# Substitutions in a nanobody against an orphan protein from Alteromonadales

Target, the Alteromonadales orphan protein: METTEITKAQLLALLTSWKLGEIDAEALQNWMVTHYDPPEVKIGTGEAEWTQEAMNIVMNEYEIAKIAKFRLDNAQYAIDFVNCIESNFNQTKHLFIQDGFSD

Starting nanobody (VHH): EVQLVESGGGLVQPGGSLRLSCAASGFIFLVYYMSWVRQAPGKGLEWVATISPDGDDTDYVDSVKGRFTISRDNAKKSLYLQMNSLRAEDTAVYYCAAGVNPRRLKVGNFHYRGQGTLVTVSS

Co-folded model of the target and the binder:
């Protein structure tokens, strides 16, 4: 396993596995804790700045939020945010932040 | 590399004023909520103020309302805290912090935090 960078494809695969029930929320958070370590582990190298920012936000949020708050039924909002472009960054961020987690 | 660098701290008399600055780099500043948090000697971290990404919404801890003003300049990627009518209990290290959920910033959960700048309010 290469840990010097996290690609967009790797993050999307992990999020998709969670959405599909192949891993649980604890596994999701443990992966984020293990791999979110910039600048030592580069995030989204070669991606547009907005994609890189979305990846950083998604990884940080799943790292710091309580597992009980993760909304599996809205896992698609994280995937949509990672796939954002500049024009929909704010909309996809808002959905992820507001609805990806329960209060 | 994400950096948040605070400046403007120092020694000031009660009733005086200071203006803190925080220079941000390495992330898209304009999409983050920004906060000031502080830590008094021997105490835990206390949330002071938060400002929304566009600068339109601000919130303050009750003990500083009317005395402190948070602001930001997205073009300069900078966050500010104007502190007036300073009191001895305002003595603390002040930190600039960034996050995407203002409620989490209030309880000390940030994506990024700076190294802090010391404010001492003493006669």
């Amino acid at each position: 396993m290469e840990t010097t960078e996290i690609t967009k494809a790797q993050l999307l695969a992990l999020l998709t596995s969670w959405k599909l029930g192949e891993i649980d929320a604890e596994a999701l958070q443990n992966w984020m804790v293990t791999h979110y370590d910039p600048p030592e582990v580069k995030i989204g190298t070669g991606e547009a700045e907005w994609t890189q920012e979305a990846m950083n936000i998604v990884m940080n949020e799943y790292e710091i939020a309580k597992i009980a708050k993760f909304r599996l039924d809205n896992a698609q909002y994280a995937i949509d945010f990672v796939n954002c472009i500049e024009s929909n960054f704010n909309q996809t961020k808002h959905l992820f932040i507001q609805d990806g987690f329960s209060d | 590399e994400v950096q948040l660098v605070e400046s403007g701290g120092g020694l000031v008399q009660p009733g005086g004023s200071l203006r803190l600055s925080c220079a941000a780099s390495g992330f898209i500043f304009l999409v983050y909520y920004m906060s000031w948090v502080r830590q008094a000697p021997g105490k835990g971290l206390e949330w002071v103020a938060t400002i929304s990404p566009d600068g339109d919404d601000t919130d303050y801890v009750d003990s500083v309302k009317g005395r402190f003003t948070i602001s930001r300049d997205n073009a300069k990627k900078s966050l500010y805290l104007q502190m007036n009518s300073l009191r001895a209990e305002d003595t603390a290290v002040y930190y600039c912090a960034a996050g995407v959920n203002p409620r989490r910033l209030k309880v000390g959960n940030f994506h990024y935090r700076g190294q802090g700048t010391l404010v001492t309010v003493s006669s």

The site was mostly helical. It combined acidic residues (Glu49, Glu53, Glu61) with hydrophobic ones (Trp50, Ile57, Ile64, Phe89, Ile97) and the basic Lys93, while loops contributed Tyr36, Ala65 and Asp103. The nanobody met it through Ile28, Val31 and Tyr32 of CDR1 and Val100, Arg104, His111 and Tyr112 of CDR3. Numbering is sequential along each chain.

All structures and effects on binding were predicted by computation, not measured. Each variant was made from, and compared with, the best design so far, called the parent sequence.

## Phenylalanine 27 to asparagine and tyrosine 112 to arginine

Predicted affinity was far lower with this pair, and the complex could not be modelled reliably. In the parent sequence, Tyr112 hydrogen-bonded to target Tyr36 and Phe27 grazed target Glu53. The loss of either aromatic side chain could have been responsible.

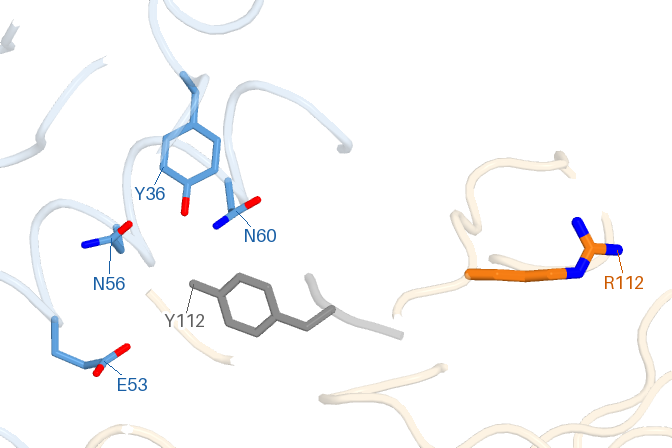
Tyrosine 112 to arginine, overlaid on the parent complex near target Tyr36, Glu53, Asn56 and Asn60, with the old side chain gray, the new one orange and target residues blue. Throughout, dashed lines are the polar contacts of just the one model drawn; a bond that most other predictions lack is treated as absent in the text.

## Valine 31 to leucine

This substitution was expected to reduce affinity sharply. Binder Val31 had rested against target Phe89 while its backbone hydrogen-bonded to target Lys93; with leucine, no dependable binding mode emerged. The space beside Phe89 may have been too tight for a longer side chain.

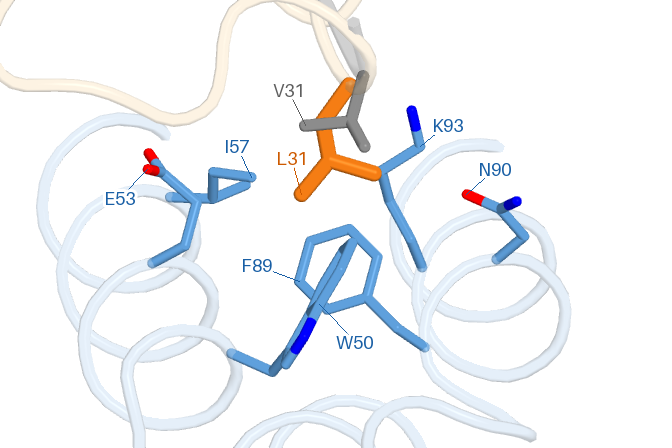
Valine 31 to leucine, overlaid on the parent complex near target Trp50, Phe89 and Lys93.

## Isoleucine 28 to leucine and valine 31 to isoleucine

The modelled interface deteriorated severely, leaving the nanobody's placement uncertain. Binder Ile28 had lain against target Glu49, Trp50 and Glu53, and Val31 against target Phe89. Both substitutions preserved hydrophobicity, which suggested that shape mattered at one or both positions.

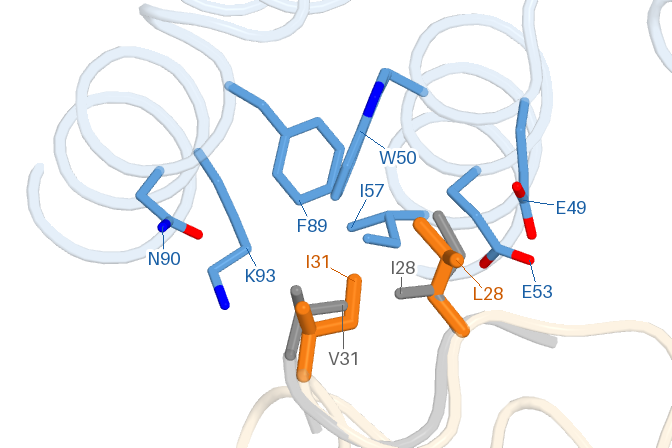
Isoleucine 28 to leucine and valine 31 to isoleucine, with target Glu49, Trp50, Glu53, Phe89 and Lys93.

## Tyrosine 112 to isoleucine

Isoleucine gave much lower predicted affinity and no trustworthy structure of the complex. An aliphatic side chain cannot reproduce tyrosine's hydrogen bond to target Tyr36, a plausible reason for the loss.

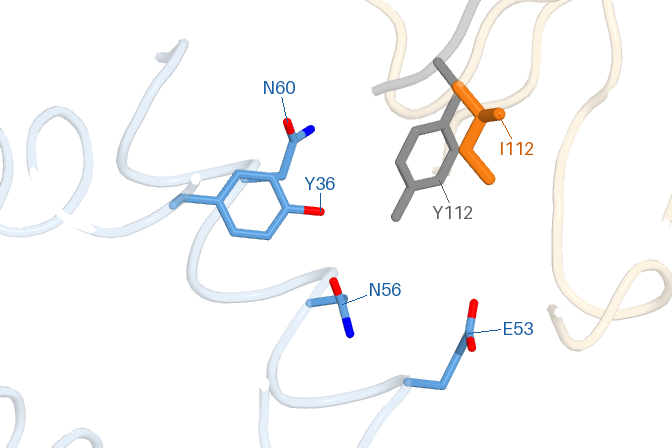
Tyrosine 112 to isoleucine, with target Tyr36, Glu53, Asn56 and Asn60.

## Valine 100 to isoleucine

One added methylene group was expected to reduce affinity greatly. Binder Val100 had sat among target Ile57, Glu61 and Ile97. Crowding there was a reasonable inference, although the variant's model was too uncertain to show it.

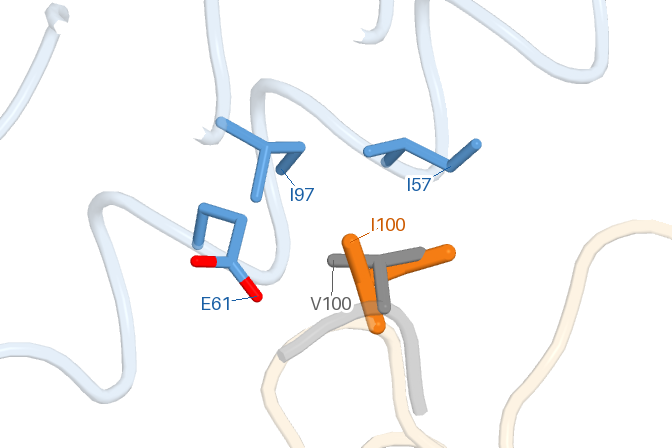
Valine 100 to isoleucine, with target Ile57, Glu61 and Ile97.

## Valine 31 to tryptophan and histidine 111 to serine

Predicted affinity fell steeply, and the binding geometry was unresolved. Tryptophan brought a bulky ring where valine had met target Phe89. Serine was probably too short to replace binder His111, which had contacted target Ile57 and Asn60 and hydrogen-bonded to Glu61. The two effects could not be separated.

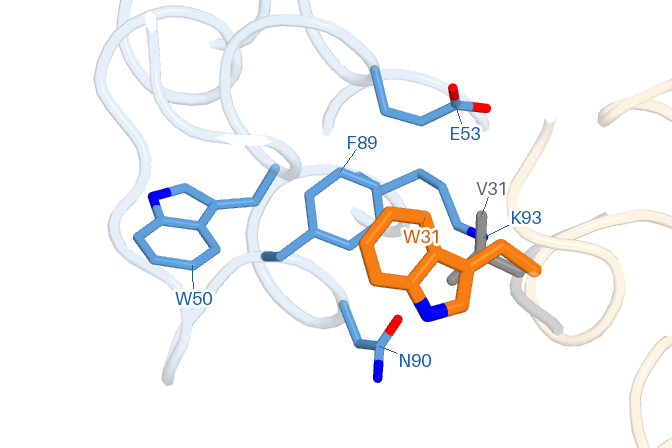
Valine 31 to tryptophan, with target Trp50, Phe89 and Lys93.

## Asparagine 109 to aspartate and histidine 111 to tyrosine

This variant had lower predicted affinity. Binder Tyr111 kept histidine's partners, reached target Ile64 and added a hydrogen bond to the backbone of target Ile57. Asp109, like the asparagine, only brushed Ile64. However, binder Tyr112 lost its bond to target Tyr36. That loss, or the new negative charge near an acidic surface, may have outweighed the added contacts.

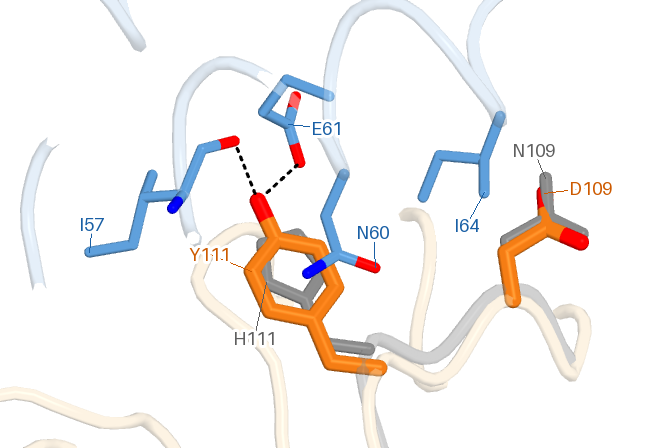
Asparagine 109 to aspartate and histidine 111 to tyrosine, with target Ile57, Asn60, Glu61 and Ile64.

## Leucine 30 to histidine and asparagine 109 to leucine

The modelled interface improved greatly, and this variant became the parent sequence. Binder His30 lightly touched target Trp50, whereas Leu30 had lacked a steady partner. Leu109 remained at the edge of target Ile64, and binder Arg104 now also leaned on that residue. Leucine may have suited this nonpolar neighbour better than asparagine, but such small contact changes did not fully explain the gain, and neither substitution was tested alone.

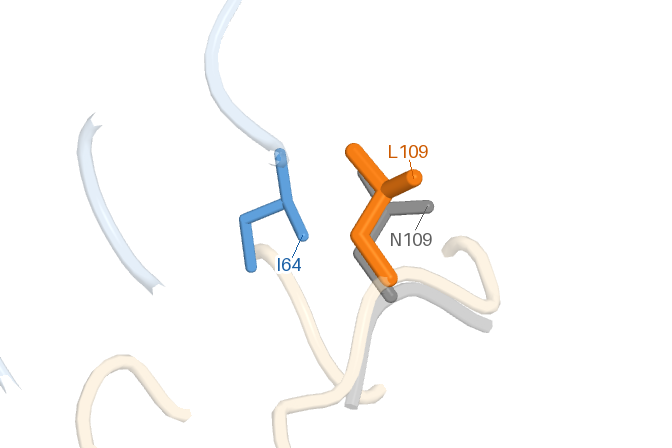
Asparagine 109 to leucine, with target Ile64.

## Tyrosine 112 to histidine

Histidine here was expected to reduce affinity substantially. The hydrogen bond to target Tyr36 gave way to glancing contacts with Tyr36 and Asn60. Although aromatic and polar, histidine is shorter than tyrosine. Together with the arginine and isoleucine variants, this pointed to a need for a precisely placed phenolic hydroxyl.

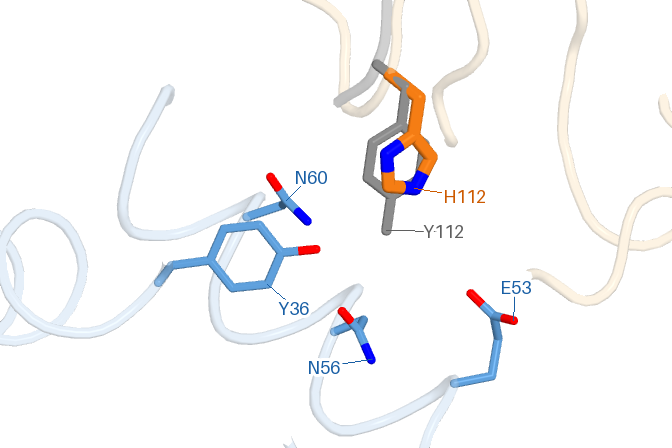
Tyrosine 112 to histidine, with target Tyr36, Glu53, Asn56 and Asn60.

## Isoleucine 28 to lysine

Predicted affinity was far lower, and the nanobody could not be placed with confidence. Target Glu49 and Glu53 offered complementary charges, but isoleucine had fitted against them and Trp50 as a nonpolar group. A flexible, charged side chain was probably a poor replacement for that fit.

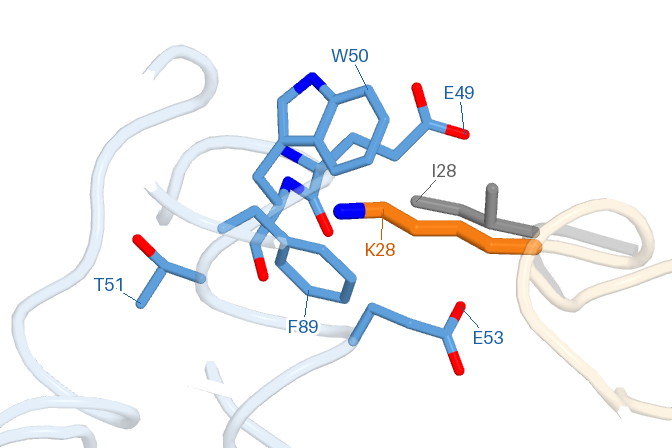
Isoleucine 28 to lysine, overlaid on the parent complex near target Glu49, Trp50 and Glu53.

## Tyrosine 32 to histidine and phenylalanine 110 to tyrosine

With these substitutions the modelled interface deteriorated sharply, and no reliable contacts could be assigned. Binder Tyr32 had hydrogen-bonded to target Glu53 and lain against Ile57, while binder Phe110 only skimmed target Ile64. Position 32 was thus the likelier cause, though it was not isolated.

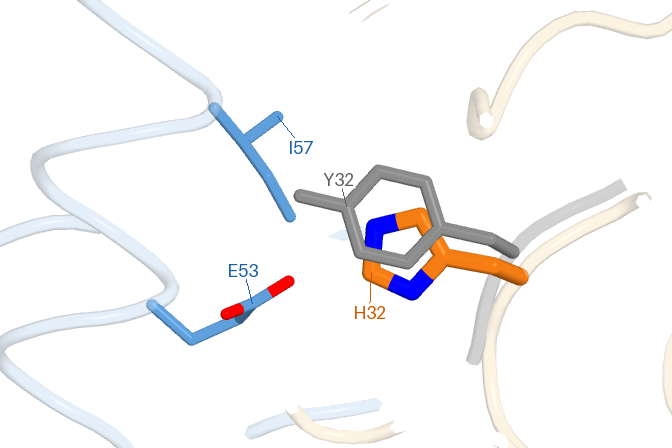
Tyrosine 32 to histidine, with target Glu53 and Ile57.

## Isoleucine 28 to serine

Serine lowered predicted affinity drastically and left the complex poorly defined. Isoleucine's hydrogen bond to target Glu53 came from its backbone, which serine shares, so the missing hydrocarbon surface against target Trp50 and its neighbours was the more probable explanation.

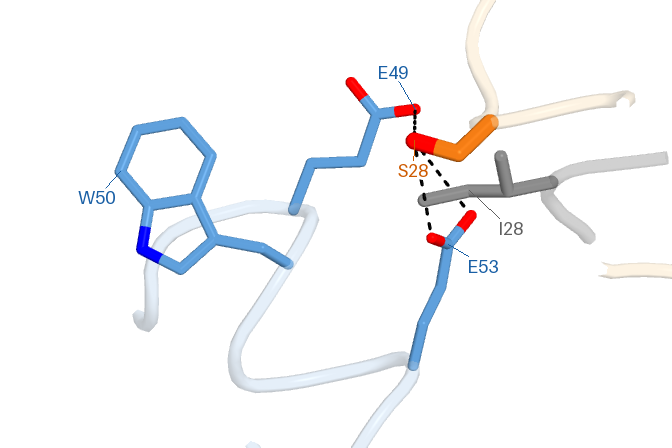
Isoleucine 28 to serine, with target Glu49, Trp50 and Glu53.

## Histidine 111 to glutamine

This substitution was expected to reduce affinity. Glutamine gave up histidine's contacts with target Ile57 and Glu61 and instead hydrogen-bonded to Tyr36, Asn60 and the backbone of Asn56. As in the Tyr111 variant, binder Tyr112 lost its bond to target Tyr36. The new hydrogen bonds apparently did not compensate for the interactions displaced.

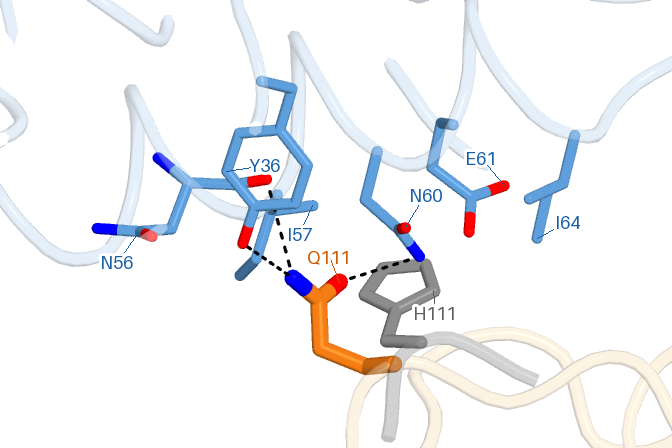
Histidine 111 to glutamine, with target Tyr36, Asn56, Ile57, Asn60 and Glu61.

## Isoleucine 28 to lysine and arginine 103 to asparagine

The pair gave far lower predicted affinity, with no convincing arrangement of the two chains. Asparagine could not retain the salt bridge from binder Arg103 to target Asp103. The cost of that was unclear, because replacing the nonpolar Ile28 with lysine had been very damaging alone.

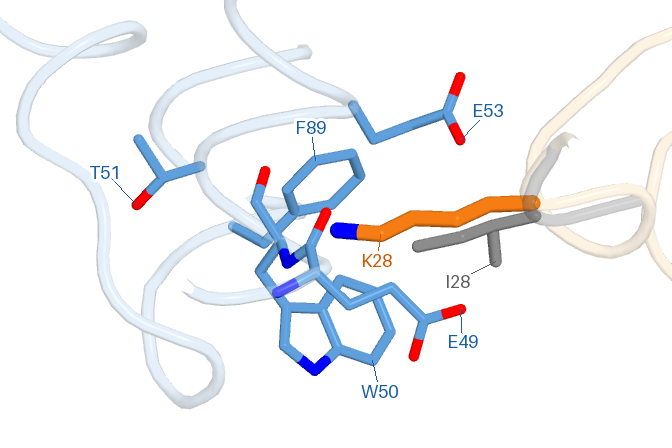
Isoleucine 28 to lysine, overlaid on the parent complex beside target Glu49, Trp50, Glu53 and Phe89.

## Valine 107 to aspartate

Predicted affinity was higher, and Asp107 entered the parent sequence. Neither valine nor aspartate at this CDR3 position made a persistent contact with the target, so the contacts did not explain the result.

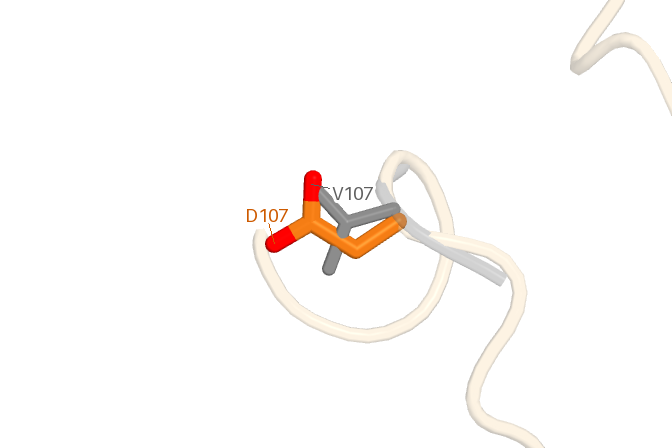
Valine 107 to aspartate, with no target residue close enough to be drawn.

## Proline 53 to glutamate

This CDR2 substitution was expected to enhance affinity and was carried forward. Proline had no stable partner on the target, whereas the binder's new Glu53 formed a salt bridge with target Lys93. The gain plausibly came from pairing the charge of a lysine already held by the backbone of binder Val31.

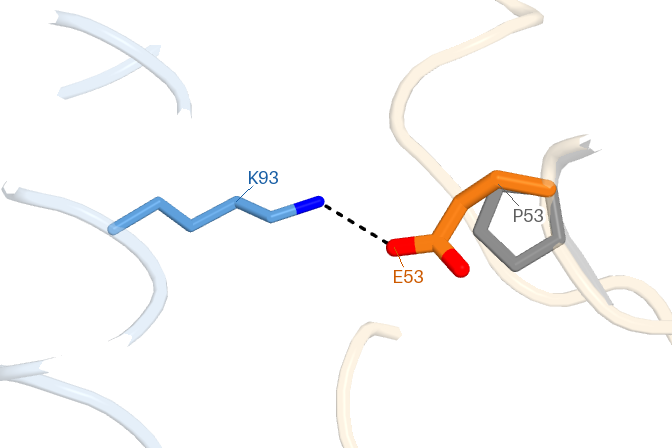
Proline 53 to glutamate, with target Lys93.

## Valine 31 to tryptophan and histidine 111 to glutamine

The modelled interface deteriorated greatly, and its geometry became unreliable. Glutamine alone had forfeited the bond to target Glu61 at a smaller cost, albeit in an earlier parent sequence. The larger drop suggested that tryptophan fitted poorly beside target Phe89, consistent with every other enlargement of binder Val31.

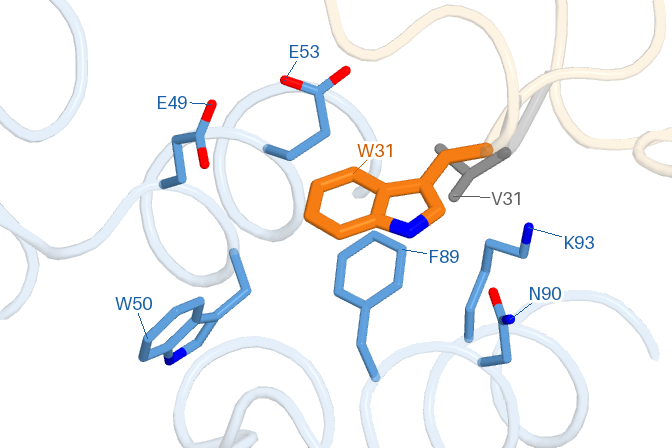
Valine 31 to tryptophan, with target Glu49, Trp50, Phe89 and Lys93.

## The resulting design and the target's preferences

The best design carried leucine 30 to histidine, proline 53 to glutamate, valine 107 to aspartate and asparagine 109 to leucine. Its interface was modelled with confidence, and its predicted affinity was far higher than that of the starting nanobody.

Final sequence: EVQLVESGGGLVQPGGSLRLSCAASGFIFHVYYMSWVRQAPGKGLEWVATISEDGDDTDYVDSVKGRFTISRDNAKKSLYLQMNSLRAEDTAVYYCAAGVNPRRLKDGLFHYRGQGTLVTVSS

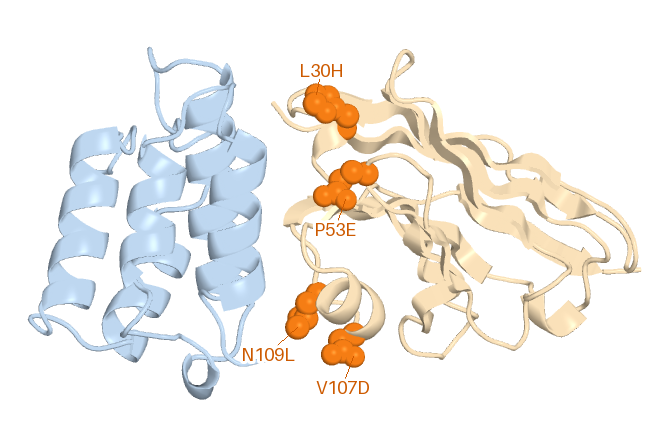
The final complex, with the target pale blue, the binder pale orange and the side chains that differ from the start as orange spheres.

The predictions favored a closely fitted aliphatic core on the binder: Ile28 against target Trp50, Val31 against Phe89, and Val100 between Ile57 and Ile97. Around it, they favored ring side chains able to hydrogen-bond, with Tyr112 reaching target Tyr36, His111 reaching Glu61 and, on less direct evidence, Tyr32 reaching target Glu53. Complementary charges completed the final model, with binder Glu53 paired to target Lys93 and binder Arg104, which was never varied, to target Glu61 and Asp103.

The models argued against enlarging either core valine, making position 28 polar or charged, or disturbing the bond between Tyr112 and target Tyr36, even from the neighbouring position. They favored keeping the core intact and making substitutions at its margins: His30 together with Leu109, Asp107, and a carboxylate within reach of target Lys93.